# Tuning a helical minibinder against a MarR family regulator

The starting design is a 73-residue minibinder that rests its first and third helices on a MarR family winged helix-turn-helix transcriptional regulator from Demequina. The structures are models, and every statement about binding is a prediction with no affinity measurement behind it.

Target sequence: MEKRRQLIVDLVAQTQRLTRLAAQATGNSTPASAWRLLAILETEGPQRVGTLASAVRVSQPALTQLASHLCEQGLVTKGPDPTDARAAILTLTGEGATAIADWRAEIGGALSPYFASLNDEDWSHLAATVSLLSSLDREPS

Starting binder: DEDFFLELQKEEFVALVTDLAGGHPEARALARRLEREWDRLMRETRGMSSRERHRVADAFEDRYFALFVKLAQ

Modelled complex:
Amino acid sequence: MEKRRQLIVDLVAQTQRLTRLAAQATGNSTPASAWRLLAILETEGPQRVGTLASAVRVSQPALTQLASHLCEQGLVTKGPDPTDARAAILTLTGEGATAIADWRAEIGGALSPYFASLNDEDWSHLAATVSLLSSLDREPS
Amino acid sequence: DEDFFLELQKEEFVALVTDLAGGHPEARALARRLEREWDRLMRETRGMSSRERHRVADAFEDRYFALFVKLAQ
């Protein structure tokens, strides 16, 4: 158990390192929460601002400001919730969907050289690890 | 935009390290110290290039990540 806890901590540290490497290699300082927000809208459709704040783990004032920033860039639109006039719904635009796709391609291109020394077995291990992480429960038991 | 993006980075990092601490009683105090020192760092680096400010922020995160990991042990 102690070894498994340490492995989990090391995994978190390495994912942080990869994220920073991607930002440095691409020159794109847009924070991870912005991309997570856009990705949620892409997969789940329109969402309330409060729901998004919880999902991306930022304060609601910060999420409201992020939403305004993304609206100014044309990546999302903000409209009223028809069931609650005090709530706002964010919707991904076509430009927002393009921005996510471009960002993913940019990361892949920029990071590929750092993985150039890996052999087929190493890539197999990475694929298995990504598959395992993708299958993890969203909520602890 | 840059100051706002760095504020989001702080919130993301605080959420991450607080989760790693797993509810440790000292985690809240350490998070408050992190936030105060982050705010000071943001003021002190305002004249730096965007690339350099983010590099400084990343180094700050590495220091606090290590402190929160120690709490989790």
């Amino acid at each position: 158990m102690e070894k498994r806890r340490q492995l989990i901590v090391d995994l978190v540290a390495q994912t942080q390192r990869l994220t920073r490497l991607a930002a440095q290699a691409t020159g794109n300082s847009t924070p991870a929460s912005a991309w997570r927000l856009l990705a949620i809208l892409e997969t789940e459709g329109p969402q309330r601002v409060g729901t998004l704040a919880s999902a991306v783990r930022v304060s609601q004032p910060a999420l409201t400001q992020l939403a305004s920033h993304l609206c100014e860039q044309g990546l999302v639109t903000k409209g009223p919730d028809p069931t609650d006039a005090r709530a706002a719904i964010l919707t991904l635009t076509g430009e927002g969907a393009t921005a996510i796709a471009d960002w993913r391609a940019e990361i892949g291109g920029a990071l590929s050289p750092y993985f150039a020394s890996l052999n087929d077995e190493d890539w197999s291990h990475l694929a298995a690890t990504v598959s395992l992480l993708s299958s993890l429960d969203r909520e602890p038991s | 935009d840059e100051d706002f993006f760095l504020e989001l980075q702080k919130e993301e990092f605080v959420a991450l390290v607080t989760d790693l601490a797993g509810g440790h009683p000292e985690a809240r105090a350490l998070a408050r110290r992190l936030e105060r020192e982050w705010d000071r760092l943001m003021r002190e680096t305002r004249g730096m290039s965007s690339r350099e400010r983010h590099r400084v922020a990343d180094a700050f995160e590495d220091r606090y990540f290590a402190l929160f990991v120690k709490l989790a042990q």

The binder's helix 1 runs past target Pro31, Ser33, Arg57 to Ser59, and Leu66. Its helix 3 lies along the target helix bearing Val9, Val12, Ala13 and Arg20. Each step mutates the working design, the best so far, and is compared with it.

## Step 1: Glu11→Gln

Problem: What happens when an acid in helix 1 becomes an amide?

Solution: The variant ranks better and becomes the working design. Like the glutamate, Gln11 lies against target Val58 and hydrogen-bonds to target Ser59, including its backbone. Binder Phe4 also gains contact with target Ala62. A neutral group may be cheaper to shield from water while making the same bonds.

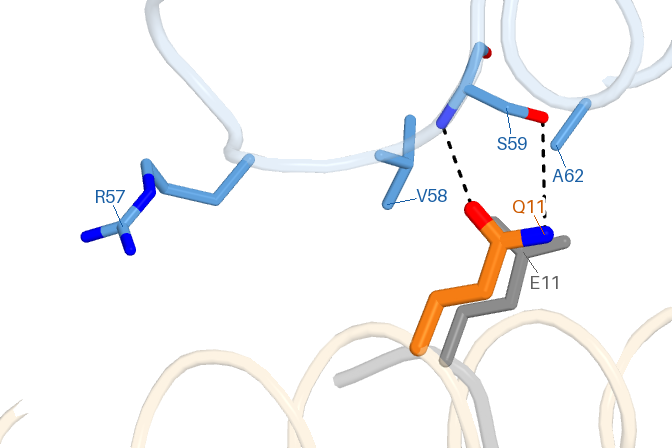
Glu11→Gln near target Val58 and Ser59, with the old side chain gray, the new one orange and target residues blue. In every panel, a dashed line is a polar contact in that particular model; the description keeps to bonds found in a majority of the models.

## Step 2: Leu16→Asp + Phe65→Tyr

Problem: How do more polar residues fare in helices 1 and 3?

Solution: Computed binding goes down. Binder Leu16 covered target Val12 and Gln16, whereas Asp16 makes only a backbone hydrogen bond with Gln16. Binder Tyr65 leaves target Val9 and Val12, hydrogen-bonding to the Ala13 backbone and leaning on Gln16 and Arg20. Binder Gln11 and Asp58 also lose hydrogen bonds. Uncovering the valines plausibly hurts, though neither mutation is isolated.

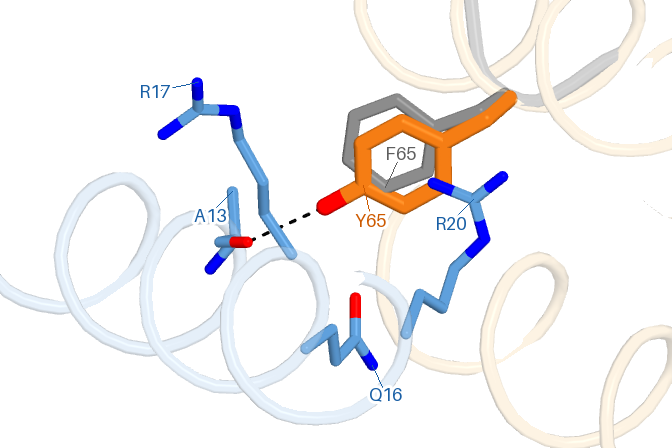
Phe65→Tyr near target Ala13, Gln16 and Arg20, with the old binder laid onto the new pose.

## Step 3: Asp58→Glu + Phe65→Val

Problem: Does helix 3 benefit from a longer acid and a smaller hydrophobe?

Solution: The pair is inferior by the score. Binder Glu58 still touches target Arg20 but loses aspartate's salt bridge and backbone hydrogen bond. Binder Val65 only grazes target Ala13, where phenylalanine also covered Val9 and Val12. New contacts with target Val9 and Gln6, from binder Leu20 and Gln73, apparently cannot compensate.

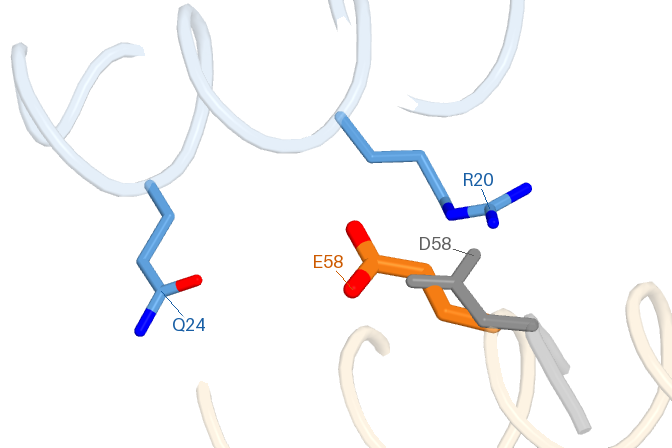
Asp58→Glu beside target Arg20 and Gln24.

## Step 4: Phe13→Ile + Leu16→Phe

Problem: Can helix 1 give up one aromatic ring and gain another a turn later?

Solution: This variant ranks far worse, and no reliable complex is modelled. Binder Phe13 only brushed target Gln16, while binder Leu16 fitted against Val12 and Gln16. A ring at 16 might crowd that site, but new contacts cannot be read.

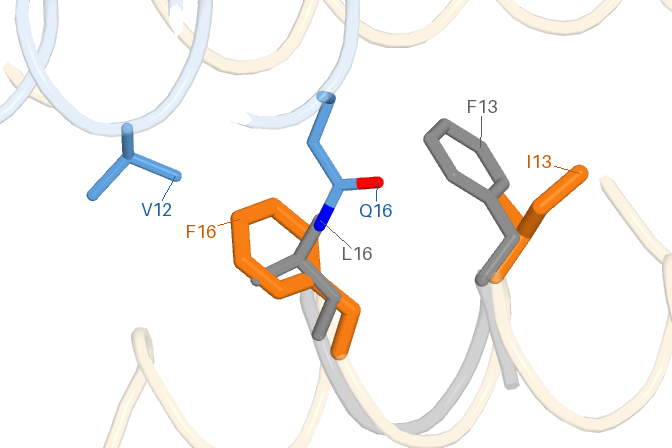
Phe13→Ile + Leu16→Phe near target Val12 and Gln16.

## Step 5: Glu12→Phe + Asp19→Ser

Problem: What follows from replacing two acids in helix 1?

Solution: The change is expected to reduce affinity sharply, and the binder's placement becomes uncertain. Binder Glu12 hydrogen-bonded to target Ser33, and binder Asp19 formed a salt bridge with target Arg57. Phenylalanine and serine cannot reproduce those interactions, so either loss could matter.

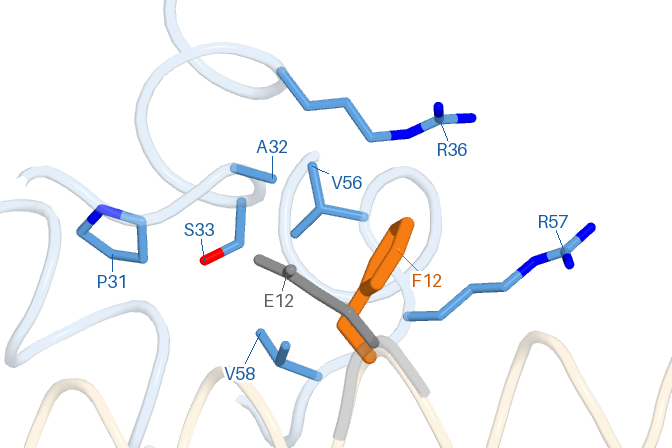
Glu12→Phe near target Ala32, Ser33 and Arg57.

## Step 6: Asp1→Glu + Phe5→Glu

Problem: How does the binder's N-terminal end respond to two glutamates?

Solution: The predicted effect is negative. Binder residue 1 skims target His69 either way. Binder Glu5 keeps contact with target Ser29 and Pro31 but loses His69, and binder Leu8 parts from target Leu66. An aromatic ring probably supports this patch better than an acid.

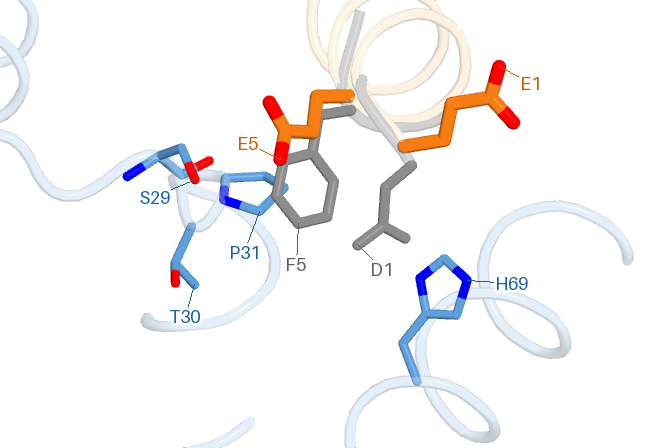
Asp1→Glu + Phe5→Glu near target Ser29, Pro31 and His69.

## Step 7: Ala15→Glu + Glu61→Asp

Problem: What if helix 1 gains an acid while one in helix 3 shortens?

Solution: Computed binding drops steeply, leaving no dependable pose. Binder Ala15 sat against target Arg57, and binder Glu61 paired with target Arg20. Despite attractive charges, glutamate may be too large at 15, or aspartate too short at 61.

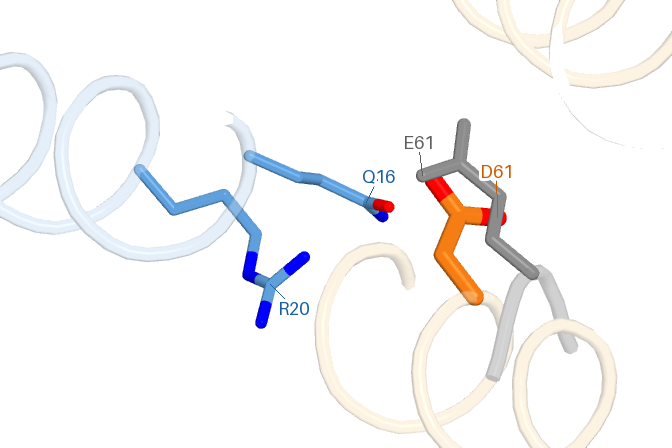
Glu61→Asp near target Gln16 and Arg20.

## Step 8: Ala15→Trp + Glu61→Tyr

Problem: How do aromatic side chains fare at those positions?

Solution: They rank far worse, with no trustworthy model of the complex. Binder Tyr61 lacks the charge for a salt bridge with target Arg20, and binder Trp15 may crowd target Arg57. Both this step and the last enlarge 15 and alter 61, so the effects cannot be separated.

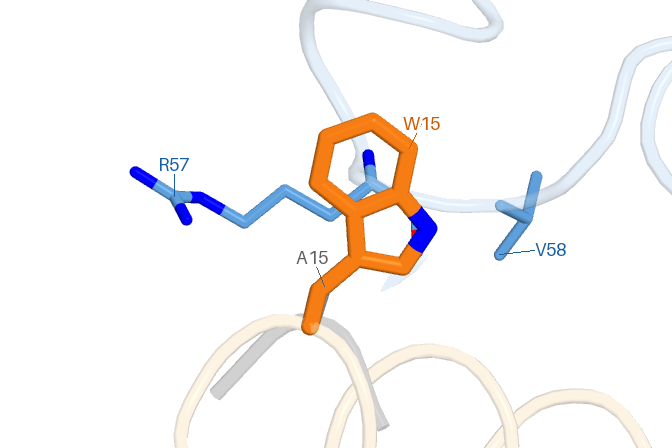
Ala15→Trp beside target Arg57 and Val58.

## Step 9: Phe4→Met + Leu16→Glu

Problem: What do a flexible hydrophobe and a long acid do in helix 1?

Solution: The ranking is about the same, so the working design stays. Binder Met4 keeps target Gln65 and Leu66, trading Ala62 for His69. Binder Glu16 loses target Val12 but retains Gln16, adding a backbone hydrogen bond. Position 16 can apparently be polar, unless Met4 masks a cost.

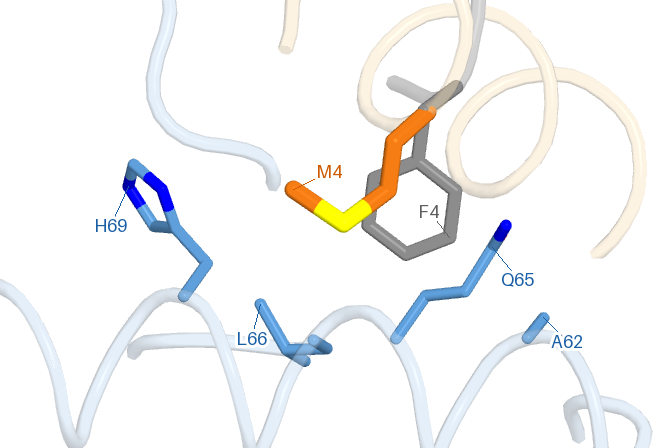
Phe4→Met among target Ala62, Gln65, Leu66 and His69.

## Step 10: Asp1→Ser

Problem: Does the charge on the binder's first side chain matter?

Solution: Computed binding hardly moves, and the mutation is not kept. Aspartate only grazed target His69, and serine makes no lasting contact, suggesting that this position contributes little.

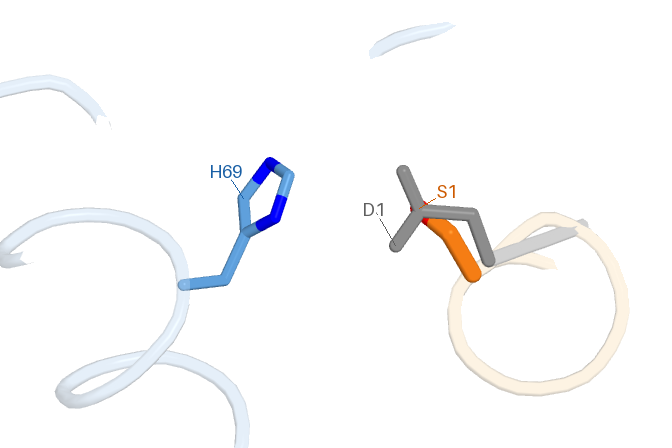
Asp1→Ser near target His69.

## Step 11: Asp62→Thr + Phe65→Tyr

Problem: What comes of placing two hydroxyl groups in helix 3?

Solution: The variant is expected to reduce affinity. Binder Thr62 gives up the salt bridge to target Arg20, and binder Asp58 loses its packing and backbone hydrogen bond there. Binder Tyr65 keeps target Val9 and Ala13 but loses Val12. Every replacement of Phe65 so far loses that valine, though always alongside another mutation.

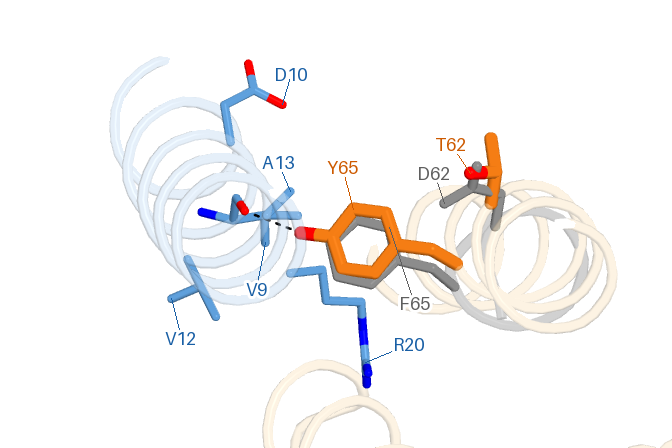
Asp62→Thr + Phe65→Tyr near target Val9, Val12, Ala13 and Arg20.

## Step 12: Asp3→Pro + Phe4→Leu

Problem: How does helix 1 fare with proline and leucine at its start?

Solution: The result is superior by the score, and both mutations join the working design. Binder residue 3 has no steady target contact before or after. Binder Leu4 keeps target Gln65 and Leu66 but loses Ala62, so contacts do not explain the gain. Proline often suits a helix's first turn and may help here.

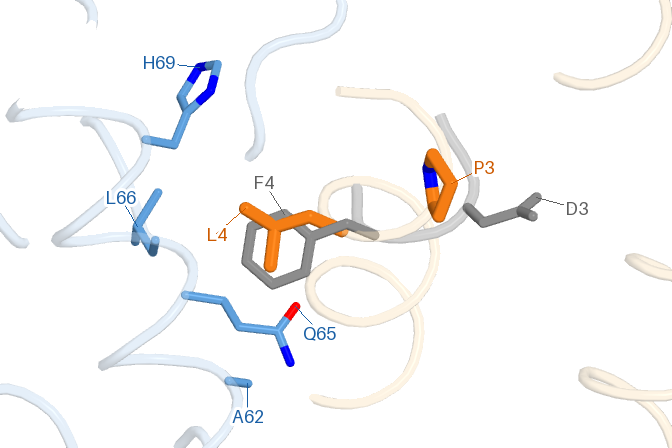
Asp3→Pro + Phe4→Leu near target Gln65 and Leu66.

## Step 13: Asp1→Ser + Gln9→Arg

Problem: What happens when the binder loses an acid and gains a base?

Solution: Computed binding goes up, and both mutations are carried forward. Binder Ser1 skims target His69, as aspartate did. Binder Gln9 had no steady contact, while Arg9 sits near the like-charged target Arg20, which hardly explains a gain. Serine alone changed little in step 10, hinting at a role for Arg9, but the background differed.

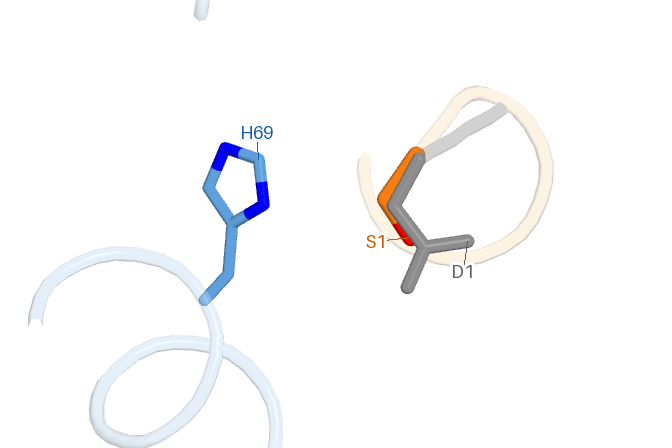
Asp1→Ser beside target His69.

## Step 14: Phe5→Trp

Problem: Does a larger ring early in helix 1 make a difference?

Solution: The predicted effect is neutral, so Phe5 stays. Binder Trp5 retains target Thr30, Pro31 and His69 and adds Leu66. The site seems to have room, but extra contact brings no clear benefit.

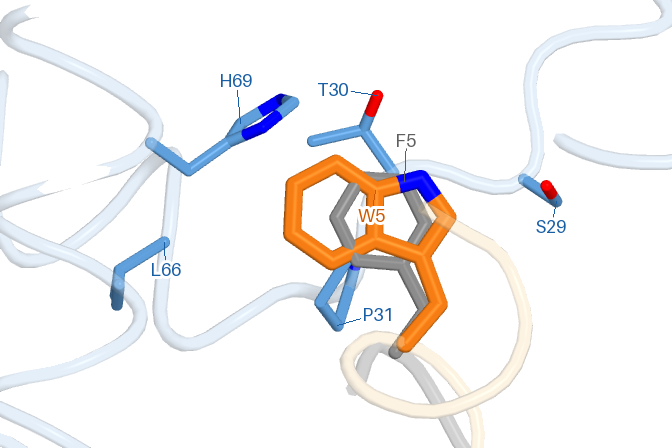
Phe5→Trp among target Thr30, Pro31, Leu66 and His69.

## Step 15: Arg40→Glu

Problem: What does reversing a charge in helix 2 do?

Solution: It ranks worse. Neither side chain at binder position 40 makes steady target contact, so the interface offers no explanation. The binder's internal stability or overall charge may be involved.

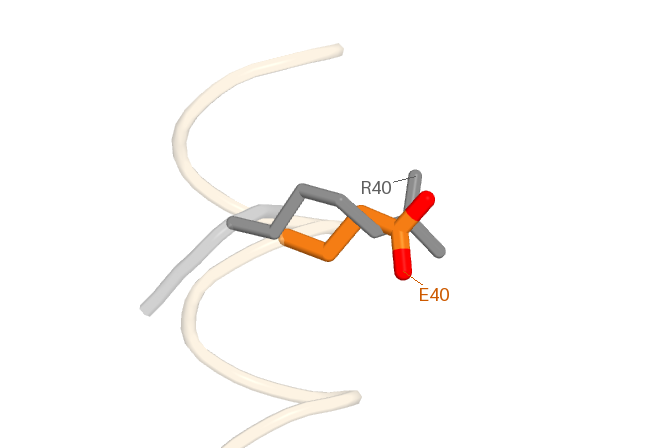
Arg40→Glu, with no target residue close enough to draw.

## Step 16: Glu12→Pro + Phe13→Pro

Problem: What do consecutive prolines do midway along helix 1?

Solution: The predicted effect is strongly negative, and the pose is unresolved. Binder Glu12 hydrogen-bonded to target Ser33 and the Ala32 backbone, while binder Phe13 brushed target Gln16. Proline cannot supply those bonds and, lacking a backbone NH, probably disrupts the helix here.

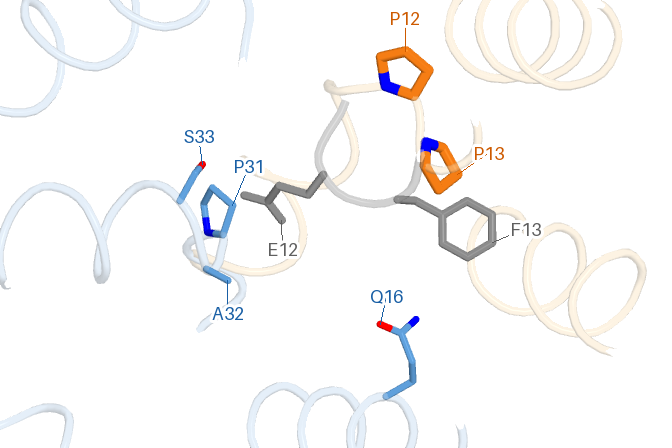
Glu12→Pro + Phe13→Pro near target Gln16, Ala32 and Ser33, with the variant laid onto the earlier design's pose.

## What this target wants from a binder

The best design comes from step 13 and carries Asp1→Ser + Asp3→Pro + Phe4→Leu + Gln9→Arg + Glu11→Gln. It ranks far better than the start, with a confidently modelled interface.

Final binder: SEPLFLELRKQEFVALVTDLAGGHPEARALARRLEREWDRLMRETRGMSSRERHRVADAFEDRYFALFVKLAQ

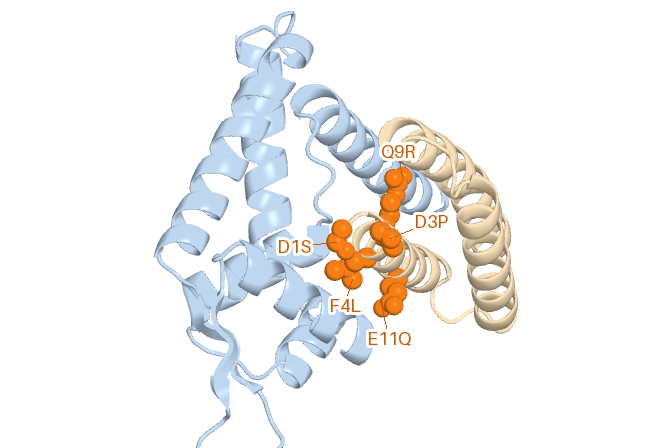
The final complex, with the target pale blue, the binder pale orange and the changed side chains as orange spheres.

In binder helix 1, the predictions favor hydrophobic residues at 4 and 8 against target Leu66, and an aromatic at 5 against target Pro31 and His69. They favor binder Gln11 bonding to target Ser59, binder Glu12 bonding to target Ala32 and Ser33, and a small Ala15 plus an acidic Asp19 facing target Arg57.

In binder helix 3, they favor keeping Asp58, Glu61 and Asp62 around target Arg20. The target's Val9, Val12 and Ala13 patch appears to want nonpolar cover, led by binder Phe65 with Leu16, Leu20 and Val69.

Most of this evidence comes from paired mutations. With that caution, the predictions argue against mid-helix prolines, bulk at binder position 15, a ring at 16, acids at 5 or 40, and disturbing Phe65 or the binder acids that meet the target's arginines.